The target was a DUF3846 domain-containing protein from Curtobacterium, and the sequence used may represent a single domain of it. Its site consisted mainly of loops, together with short stretches of helix and strand. The binder was an antibody Fv, numbered sequentially along each chain. All structures and outcomes were computed rather than measured, with each effect resting on a model's assessment of the predicted interface.

Target sequence: MNARESTLQGTREQIGCRLVDVVRLDGRIDAWIDDEGMYAGERNDLATVAAVALGRSRAASPLFGTVLFLTYDEAGDTRSLSPDQYKAVLAAFEHARAALDRAEALTAVFRQQ

Starting design: VH: QVQLQESGPGLVKPSETLSLTCTVSGFSVSSYIGHWVRQAPGKGLEWLGVITAKGKTIYNTPFTSRLTISVDTSKNQFSLKLSSVTAADTAVYYCARERGKALDHWGQGTLVTVSS VL: EIVLTQSPDFQSVTPKEKVTITCRASQSVGDLLHWYQQKPDQSPKLLIKHASQLLSGIPSRFSGSGSGTDFTLTINSLEAEDAATYYCQQAYSPQHTFGQGTKLEIK

Folding the sequences together gives this model.
């Protein structure tokens, strides 16, 4: 098994699926997901909002299940994120958390009225 | 080249079970998502259900008590069984492959007539 | 259940004219709306996925637009071979649905 095949197999094992899909984001960041996630997985609101912050269309469908963020080198081989890419993903998740918290707070206000 | 072909009896008696098979080539059923769709004569498309690569099935709600979709990986086939059929089940039946959440390849369709 | 309502149900069109077909969803489907063409006695054929992504081999006179609840299929200069029934389909819900269809005929 060459390094590329073992990396893809490792990605499938971390996500827990047989059929993966790749969502291309800004800054050479790829979100790897279960291609069948909408049928059996849980909606992942945090990753969905974070992906939009990383360049995904606001009109795109929700992401489901475990989402694995990776990059690639000049040969096209999948790699762990660089420190700068990692910081960008963390900032996207912080933004997503804040946005979801505001939505929850707004919903609670309307229900009390 | 991806190809799908439906097969099965063209005539089924009322109250019996309609049984169809979709044979696929150019891909493995264990790696793809398969749908069944039907079309009554002169009518629109009606989605029946899906089976995922992992074997999870989801059926259109009116059909949940009568419909079974299954896969046979050794034969590279999807199957459809619809029990307790009536004349209202007369239709052309299609199998189709999902890729990127769209049905990008369809079989040629097979007419099933429910008649005494 | 997500209901898709197409408009018009039927249209007779002169070649070279622009044709617009709409699809309205009963609730938001994001961009997970697809368009299919079905010619007489043929299987449906995928034209456009994700509202606006034209499939390889489909003529550039076809285009799609919209998101959320309102979607449009446009044929800019109708050709005779475009006489067919057109269906929208949502894949936002695991319970997929089709619109009722729009039949185009050539005058």
């Amino acid at each position: 098994m060459n390094a590329r095949e073992s990396t893809l197999q490792g990605t499938r094992e971390q996500i827990g699926c047989r059929l993966v899909d790749v969502v291309r984001l800004d800054g050479r960041i790829d979100a790897w997901i279960d291609d069948e996630g909408m049928y059996a997985g849980e909606r992942n609101d945090l990753a969905t909002v974070a992906a939009v912050a990383l360049g995904r269309s606001r009109a795109a469908s929700p992401l489901f299940g475990t989402v694995l963020f990776l990059t690639y080198d000049e040969a096209g081989d999948t790699r762990s994120l660089s420190p700068d890419q990692y910081k960008a993903v963390l900032a996207a998740f912080e933004h997503a958390r804040a946005a979801l918290d505001r939505a929850e707070a707004l919903t609670a206000v309307f229900r009390q009225q | 080249q991806v190809q799908l072909q439906e097969s099965g009896p063209g005539l089924v008696k009322p109250s019996e079970t309609l049984s169809l098979t979709c044979t696929v080539s150019g891909f493995s059923v264990s790696s793809y998502i398969g749908h069944w769709v039907r079309q009554a004569p002169g009518k629109g498309l009606e989605w029946l259900g899906v089976i995922t690569a992992k074997g999870k099935t989801i059926y259109n709600t009116p059909f949940t008590s009568r419909l079974t979709i299954s896969v046979d990986t050794s034969k590279n086939q999807f199957s459809l069984k619809l029990s307790s059929v009536t004349a209202a089940d007369t239709a052309v039946y299609y199998c189709a492959r999902e890729r990127g959440k769209a049905l990008d390849h369809w079989g040629q369709g097979t007419l099933v007539t429910v008649s005494s | 259940e997500i209901v898709l309502t197409q408009s018009p149900d039927f249209q007779s069109v002169t070649p070279k004219e622009k044709v617009t077909i709409t699809c309205r969803a009963s609730q938001s489907v994001g961009d997970l709306l697809h368009w299919y063409q079905q010619k007489p006695d043929q299987s449906p054929k995928l034209l456009i996925k994700h509202a606006s992504q034209l499939l390889s081999g489909i003529p550039s006179r076809f285009s799609g637009s919209g998101s959320g609840t309102d979607f449009t299929l446009t044929i800019n200069s109708l050709e005779a071979e475009d006489a067919a029934t057109y269906y929208c389909q949502q894949a936002y819900s695991p319970q997929h649905t089709f619109g009722q269809g729009t039949k185009l005929e050539i005058k």

At the start, target Y39 was surrounded by heavy-chain V50, T52, I58 and E98 and light-chain P94 and H96. Heavy-chain I33, T52 and A53 met target E36, while heavy-chain K101 reached target M38 and S61. Light-chain D31, L32 and Y92 lay along the target loop from A59 to P62.

## Mutant 1: heavy-chain 35

The H to N substitution at heavy-chain position 35, in CDR-H1, was predicted to spare affinity for the target. The histidine had only grazed target Y39, and the smaller asparagine made no lasting contact. Elsewhere, heavy-chain R99 gained a salt bridge to target D35 and light-chain H96 settled against target Y39, without a net benefit. The starting sequence remained the working design.

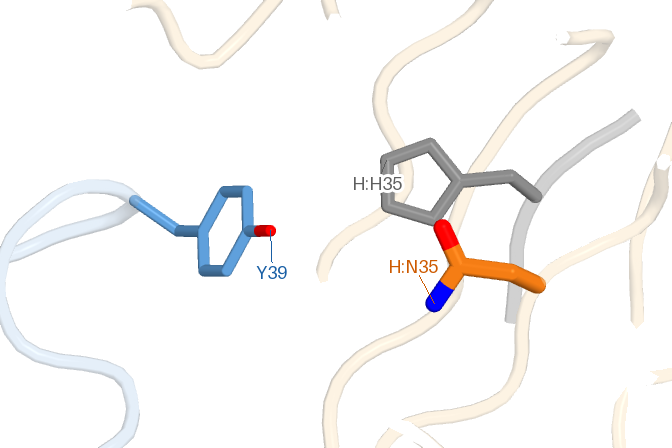
H to N at heavy-chain position 35 near target Y39, with the old side chain gray, the new one orange and the target's residues blue. Dashes in these pictures mark polar contacts in a single prediction; the text counts only contacts that most of the models share.

## Mutant 2: heavy-chain 50

After V to M at heavy-chain position 50, predicted binding was reduced. This CDR-H2 valine had rested against target Y39, and with methionine the complex could not be placed reliably. The longer side chain may have crowded the tyrosine, and valine was kept.

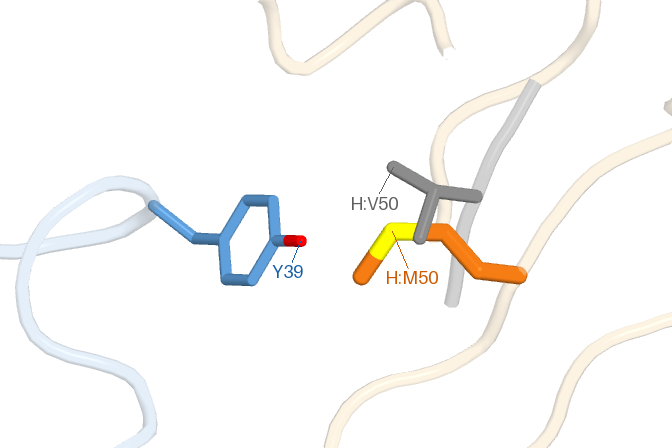
V to M at heavy-chain position 50, with target Y39.

## Mutant 3: heavy-chain 100

For modelled binding, G to H at heavy-chain position 100 was beneficial. The CDR-H3 glycine had made no steady contact, whereas histidine lay against target D21, hydrogen-bonded to it and formed a backbone hydrogen bond to target D35. Neighbouring heavy-chain R99 gained a hydrogen bond to the target V20 backbone and a salt bridge with target D35, although light-chain D31 lost its backbone bond to target A59. A hydrogen-bond donor probably suited this acidic patch. The substitution entered the working design.

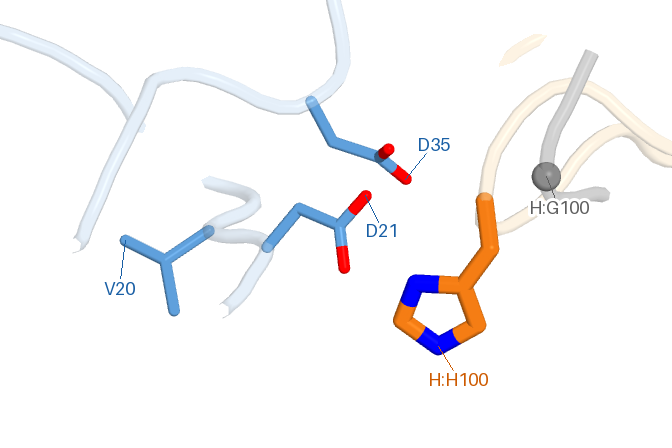
G to H at heavy-chain position 100, with target V20, D21 and D35.

## Mutant 4: heavy-chain 31 and 98, light-chain 92

With S to E at heavy-chain position 31, E to P at heavy-chain position 98 and Y to F at light-chain position 92, predicted affinity was maintained. In CDR-H1, glutamate leaned on target R18, which serine had only brushed. In CDR-H3, proline gave up the hydrogen bond and packing with target Y39. In CDR-L3, phenylalanine preserved the contacts with target S61 and P62.

Heavy-chain Y32 also replaced heavy-chain I33 against target L19, and that isoleucine gained a backbone hydrogen bond to target E36. Gains and losses may have cancelled, and none of the substitutions was kept.

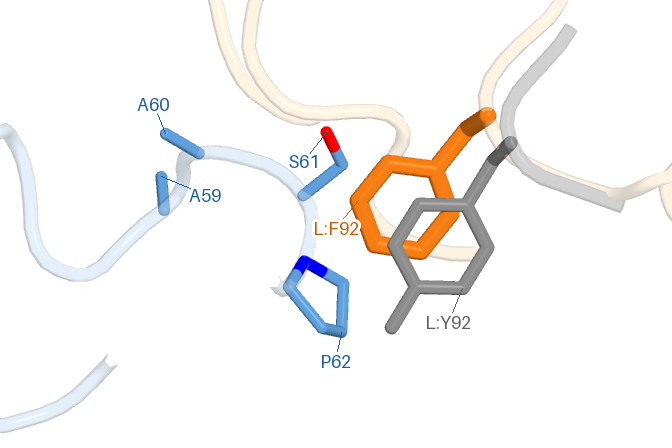
Y to F at light-chain position 92, with target A59, A60, S61 and P62.

## Mutant 5: heavy-chain 101

As a variant of the working design, K to L at heavy-chain position 101 was predicted to be a far weaker binder. The CDR-H3 lysine had lain against target M38, and the leucine mutant yielded no dependable arrangement of the complex. Lysine's reach or charge may have mattered, and it was retained.

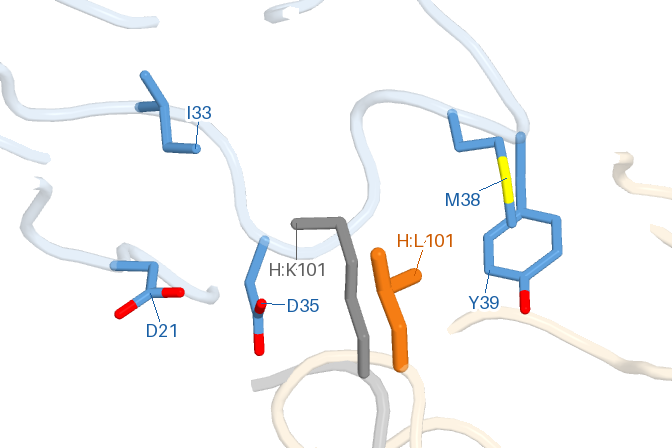
K to L at heavy-chain position 101, with target D21, I33, D35, M38 and Y39.

## Mutant 6: light-chain 32

The L to S substitution at light-chain position 32, in CDR-L1, left computed affinity about the same. Packing against target S61 gave way to a hydrogen bond with it, and light-chain D31 recovered its backbone bond to target A59. A polar contact apparently served as well as a nonpolar one here. The working design kept leucine.

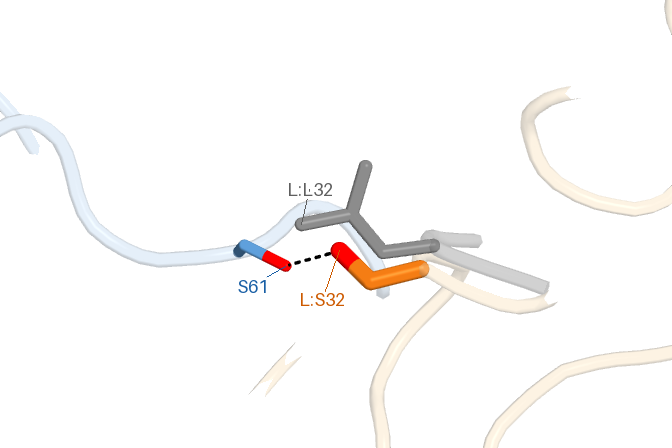
L to S at light-chain position 32, with target S61.

## Mutant 7: heavy-chain 35

After H to V at heavy-chain position 35, predicted binding appeared unchanged. Valine lost histidine's marginal contact with target Y39, and heavy-chain S30 lost a backbone hydrogen bond to target R18. Like the asparagine mutant, this suggested that the histidine contributed little. Valine was not carried forward.

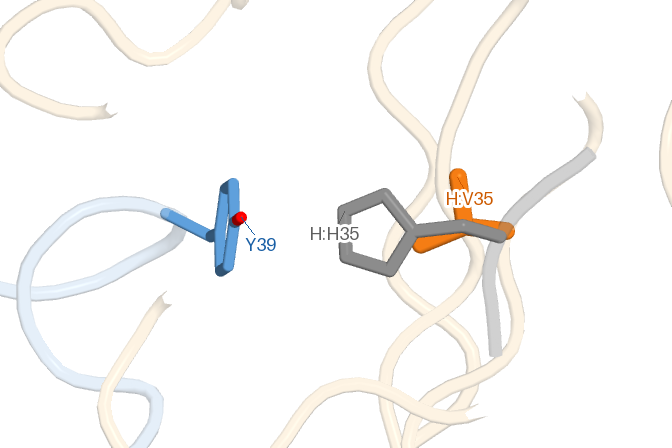
H to V at heavy-chain position 35, with target Y39.

## Mutant 8: heavy-chain 52

For modelled binding, T to E at heavy-chain position 52 was highly detrimental. The CDR-H2 threonine had fitted against target E36 and Y39, and no trustworthy placement emerged with glutamate. A longer, negatively charged side chain could have repelled target E36 or crowded both residues. Threonine stayed.

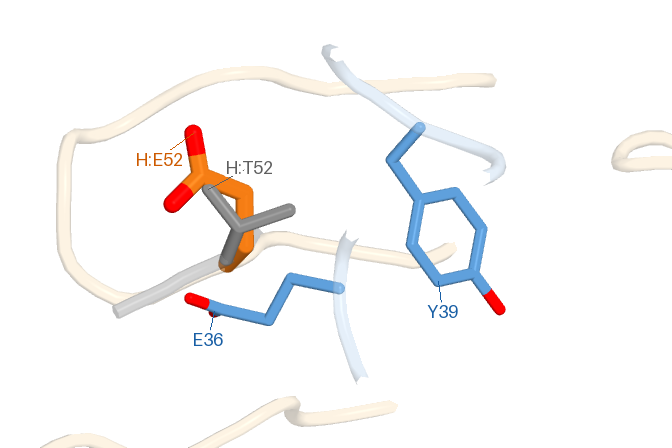
T to E at heavy-chain position 52, with target E36 and Y39.

## Mutant 9: light-chain 30

With G to Y at light-chain position 30, predicted affinity increased. The CDR-L1 glycine had scarcely reached target A59, whereas tyrosine lay across target A59, A60, S61 and P62. Light-chain D31 regained its backbone bond to target A59 and packed against it, while light-chain Y92 lost contact with target S61. The broad ring probably suited a loop whose small side chains left it accessible. Tyrosine joined the working design.

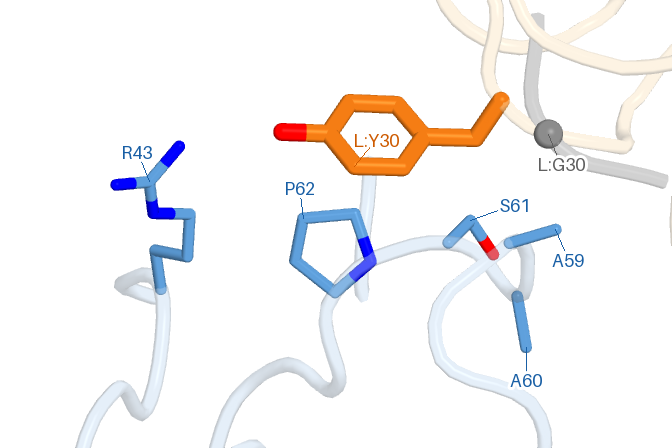
G to Y at light-chain position 30, with target R43, A59, A60, S61 and P62.

## Mutant 10: light-chain 30

The variant with Y to F at light-chain position 30 was modelled as an equally effective binder. Phenylalanine covered the same target residues, A59 through P62, implying that the ring mattered more than the hydroxyl. Tyrosine was retained.

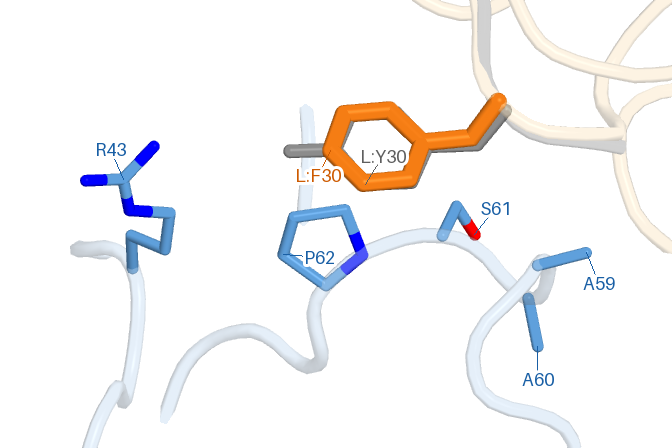
Y to F at light-chain position 30, with target R43, A59, A60, S61 and P62.

## Mutant 11: heavy-chain 53

The A to K substitution at heavy-chain position 53, in CDR-H2, compromised predicted affinity. Alanine had made backbone hydrogen bonds to target R18 and E36. Lysine kept only the latter, but added packing on target E36, a salt bridge with target D35 and a hydrogen bond to the target L19 backbone.

Meanwhile, heavy-chain I33 traded target L19 for Y39, and heavy-chain R99 lost its contacts with target L19 and V20. The long side chain seemed to gain contacts at its neighbours' expense, and it was not kept.

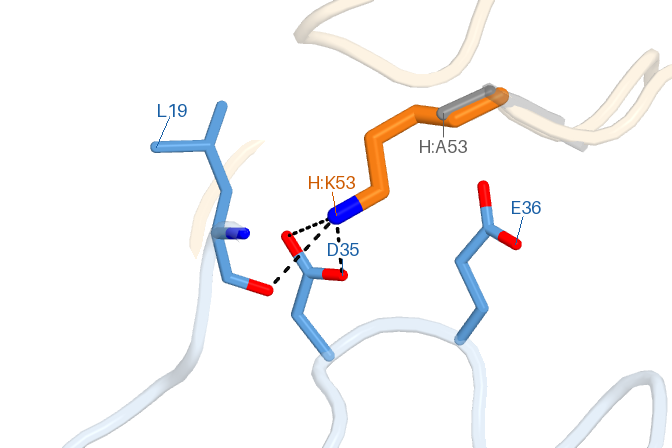
A to K at heavy-chain position 53, with target L19, D35 and E36.

## Mutant 12: heavy-chain 98

After E to L at heavy-chain position 98, computed binding appeared unchanged. Glutamate had packed against and hydrogen-bonded to target Y39, which leucine only skimmed. Heavy-chain H35 now hydrogen-bonded to that tyrosine, and light-chain H96 packed against target M38 and Y39, possibly compensating. Packing was lost between heavy-chain I33 and target L19, and between light-chain D31 and target A59. Glutamate remained in the working design.

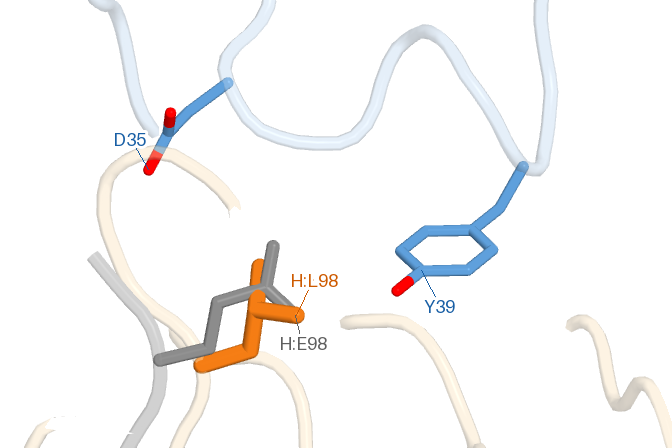
E to L at heavy-chain position 98, with target D35 and Y39.

## Mutant 13: heavy-chain 53

For predicted binding, A to H at heavy-chain position 53 was detrimental. Histidine pressed against target R18 and E36 and added a hydrogen bond to the latter. Alanine's backbone bond to target E36 survived, but the one to target R18 disappeared, as did the bond from heavy-chain K54 to the target G16 backbone. As with lysine, extra bulk probably disturbed the surrounding hydrogen bonds. Alanine stayed.

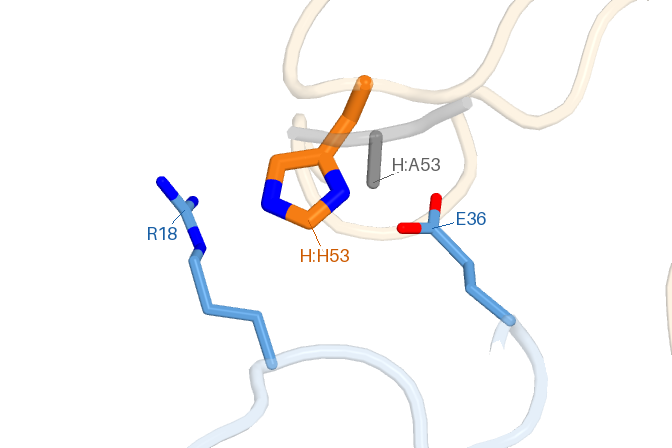
A to H at heavy-chain position 53, with target R18 and E36.

## Mutant 14: heavy-chain 52 and 99, light-chain 96

With T to Y at heavy-chain position 52, R to N at heavy-chain position 99 and H to Y at light-chain position 96, predicted affinity decreased sharply. The threonine had contacted target E36 and Y39, the arginine had engaged target L19, V20 and D35, and the CDR-L3 histidine had hydrogen-bonded to target Y39. The mutant complex could not be modelled with confidence. Crowding around target Y39 and loss of the arginine's salt bridge were both plausible causes, but could not be separated. All three substitutions were dropped.

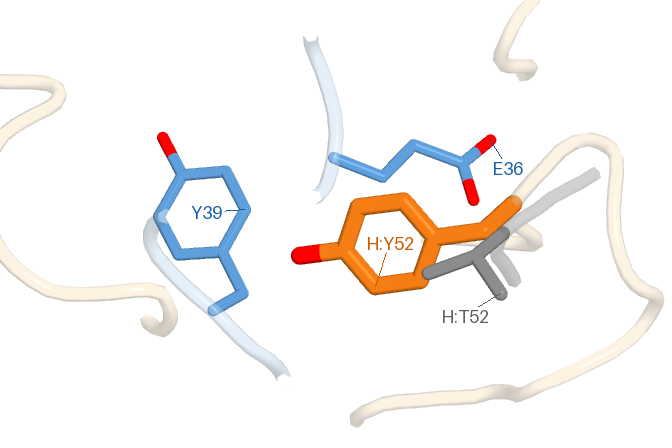
T to Y at heavy-chain position 52, with target E36 and Y39.

## Mutant 15: light-chain 31

As a variant of the working design, D to Y at light-chain position 31 was a weaker predicted binder. Tyrosine still touched target A59 and A60 but lacked aspartate's backbone-to-backbone hydrogen bond with target A59, and heavy-chain R99 lost its packing on target L19. The larger residue may have shifted the CDR-L1 backbone. Aspartate was kept.

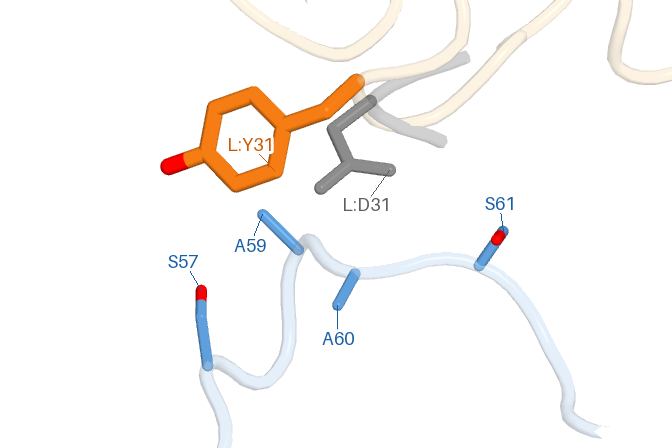
D to Y at light-chain position 31, with target S57, A59, A60 and S61.

## Mutant 16: heavy-chain 27 and 31, light-chain 93

Together, F to I at heavy-chain position 27, S to M at heavy-chain position 31 and S to V at light-chain position 93 boosted predicted affinity. In CDR-H1, position 27 made no steady target contact before or after. At position 31, serine had only brushed target L19, whereas methionine lay against target R18 and L19. In CDR-L3, valine grazed target M38 just as serine had. Methionine's nonpolar packing was a plausible explanation, though no mutant isolated it. All three entered the working design.

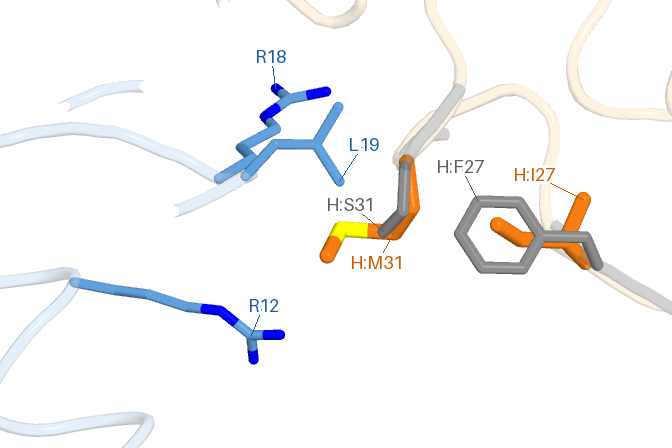
S to M at heavy-chain position 31 and F to I at heavy-chain position 27, with target R12, R18 and L19.

## Mutant 17: heavy-chain 101

After K to L at heavy-chain position 101, now in the updated working design, predicted binding was greatly reduced. Leucine packed against target Y39 instead of M38. Heavy-chain A53, K54 and R99 lost hydrogen bonds to target R18, E36 and V20, respectively. New contacts from heavy-chain A53, K54 and H100 to target L19, C17 and D35, in that order, did not make up the difference. Lysine may have helped position the wider heavy-chain interface, and it was retained.

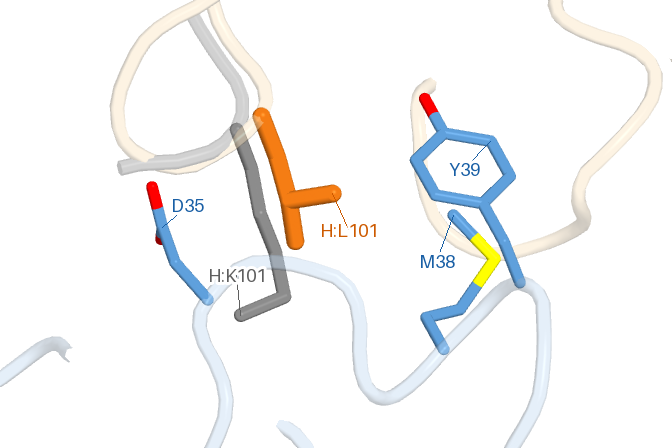
K to L at heavy-chain position 101, with target D35, M38 and Y39.

## Final design

The best design was mutant 16. Its heavy chain carried F to I at position 27, S to M at position 31 and G to H at position 100, and its light chain carried G to Y at position 30 and S to V at position 93. Predicted binding was far better than at the start, with moderate confidence in the modelled interface.

Final sequence: VH: QVQLQESGPGLVKPSETLSLTCTVSGISVSMYIGHWVRQAPGKGLEWLGVITAKGKTIYNTPFTSRLTISVDTSKNQFSLKLSSVTAADTAVYYCARERHKALDHWGQGTLVTVSS VL: EIVLTQSPDFQSVTPKEKVTITCRASQSVYDLLHWYQQKPDQSPKLLIKHASQLLSGIPSRFSGSGSGTDFTLTINSLEAEDAATYYCQQAYVPQHTFGQGTKLEIK

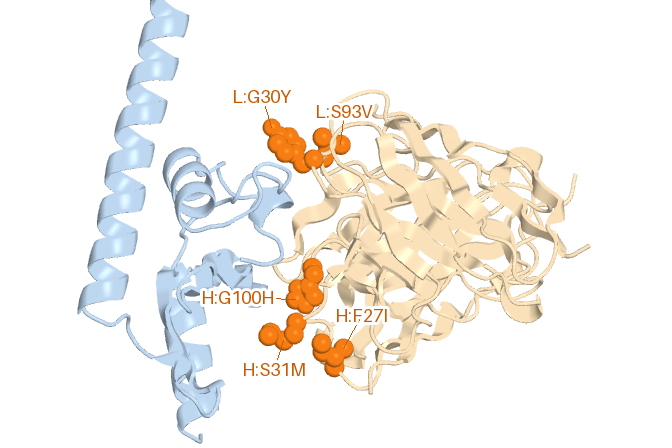
The whole final complex, with the target pale blue, the binder pale orange and side chains that differ from the start as orange spheres.

## What the predictions favored

Around target E36, M38 and Y39, the predictions favored compact CDR-H2 residues, namely heavy-chain V50, T52 and A53, together with the long, positively charged heavy-chain K101. Acidic target D21 and D35 were well matched by hydrogen-bond donors and positive charge, supplied by heavy-chain H100 and R99. The target loop from A59 to P62 was best served by an aromatic ring at light-chain position 30, beside light-chain D31. Methionine at heavy-chain position 31, against target R18 and L19, was supported only as part of a combination.

Heavy-chain positions 35 and 98 and light-chain position 32 tolerated the alternatives tried. The predictions argued against methionine at heavy-chain position 50, glutamate at 52, bulky residues at 53 and leucine at 101, and against tyrosine at light-chain position 31. Overall, they favored adding side-chain surface where the binder had made little contact, while preserving the close fit and hydrogen bonds already in place.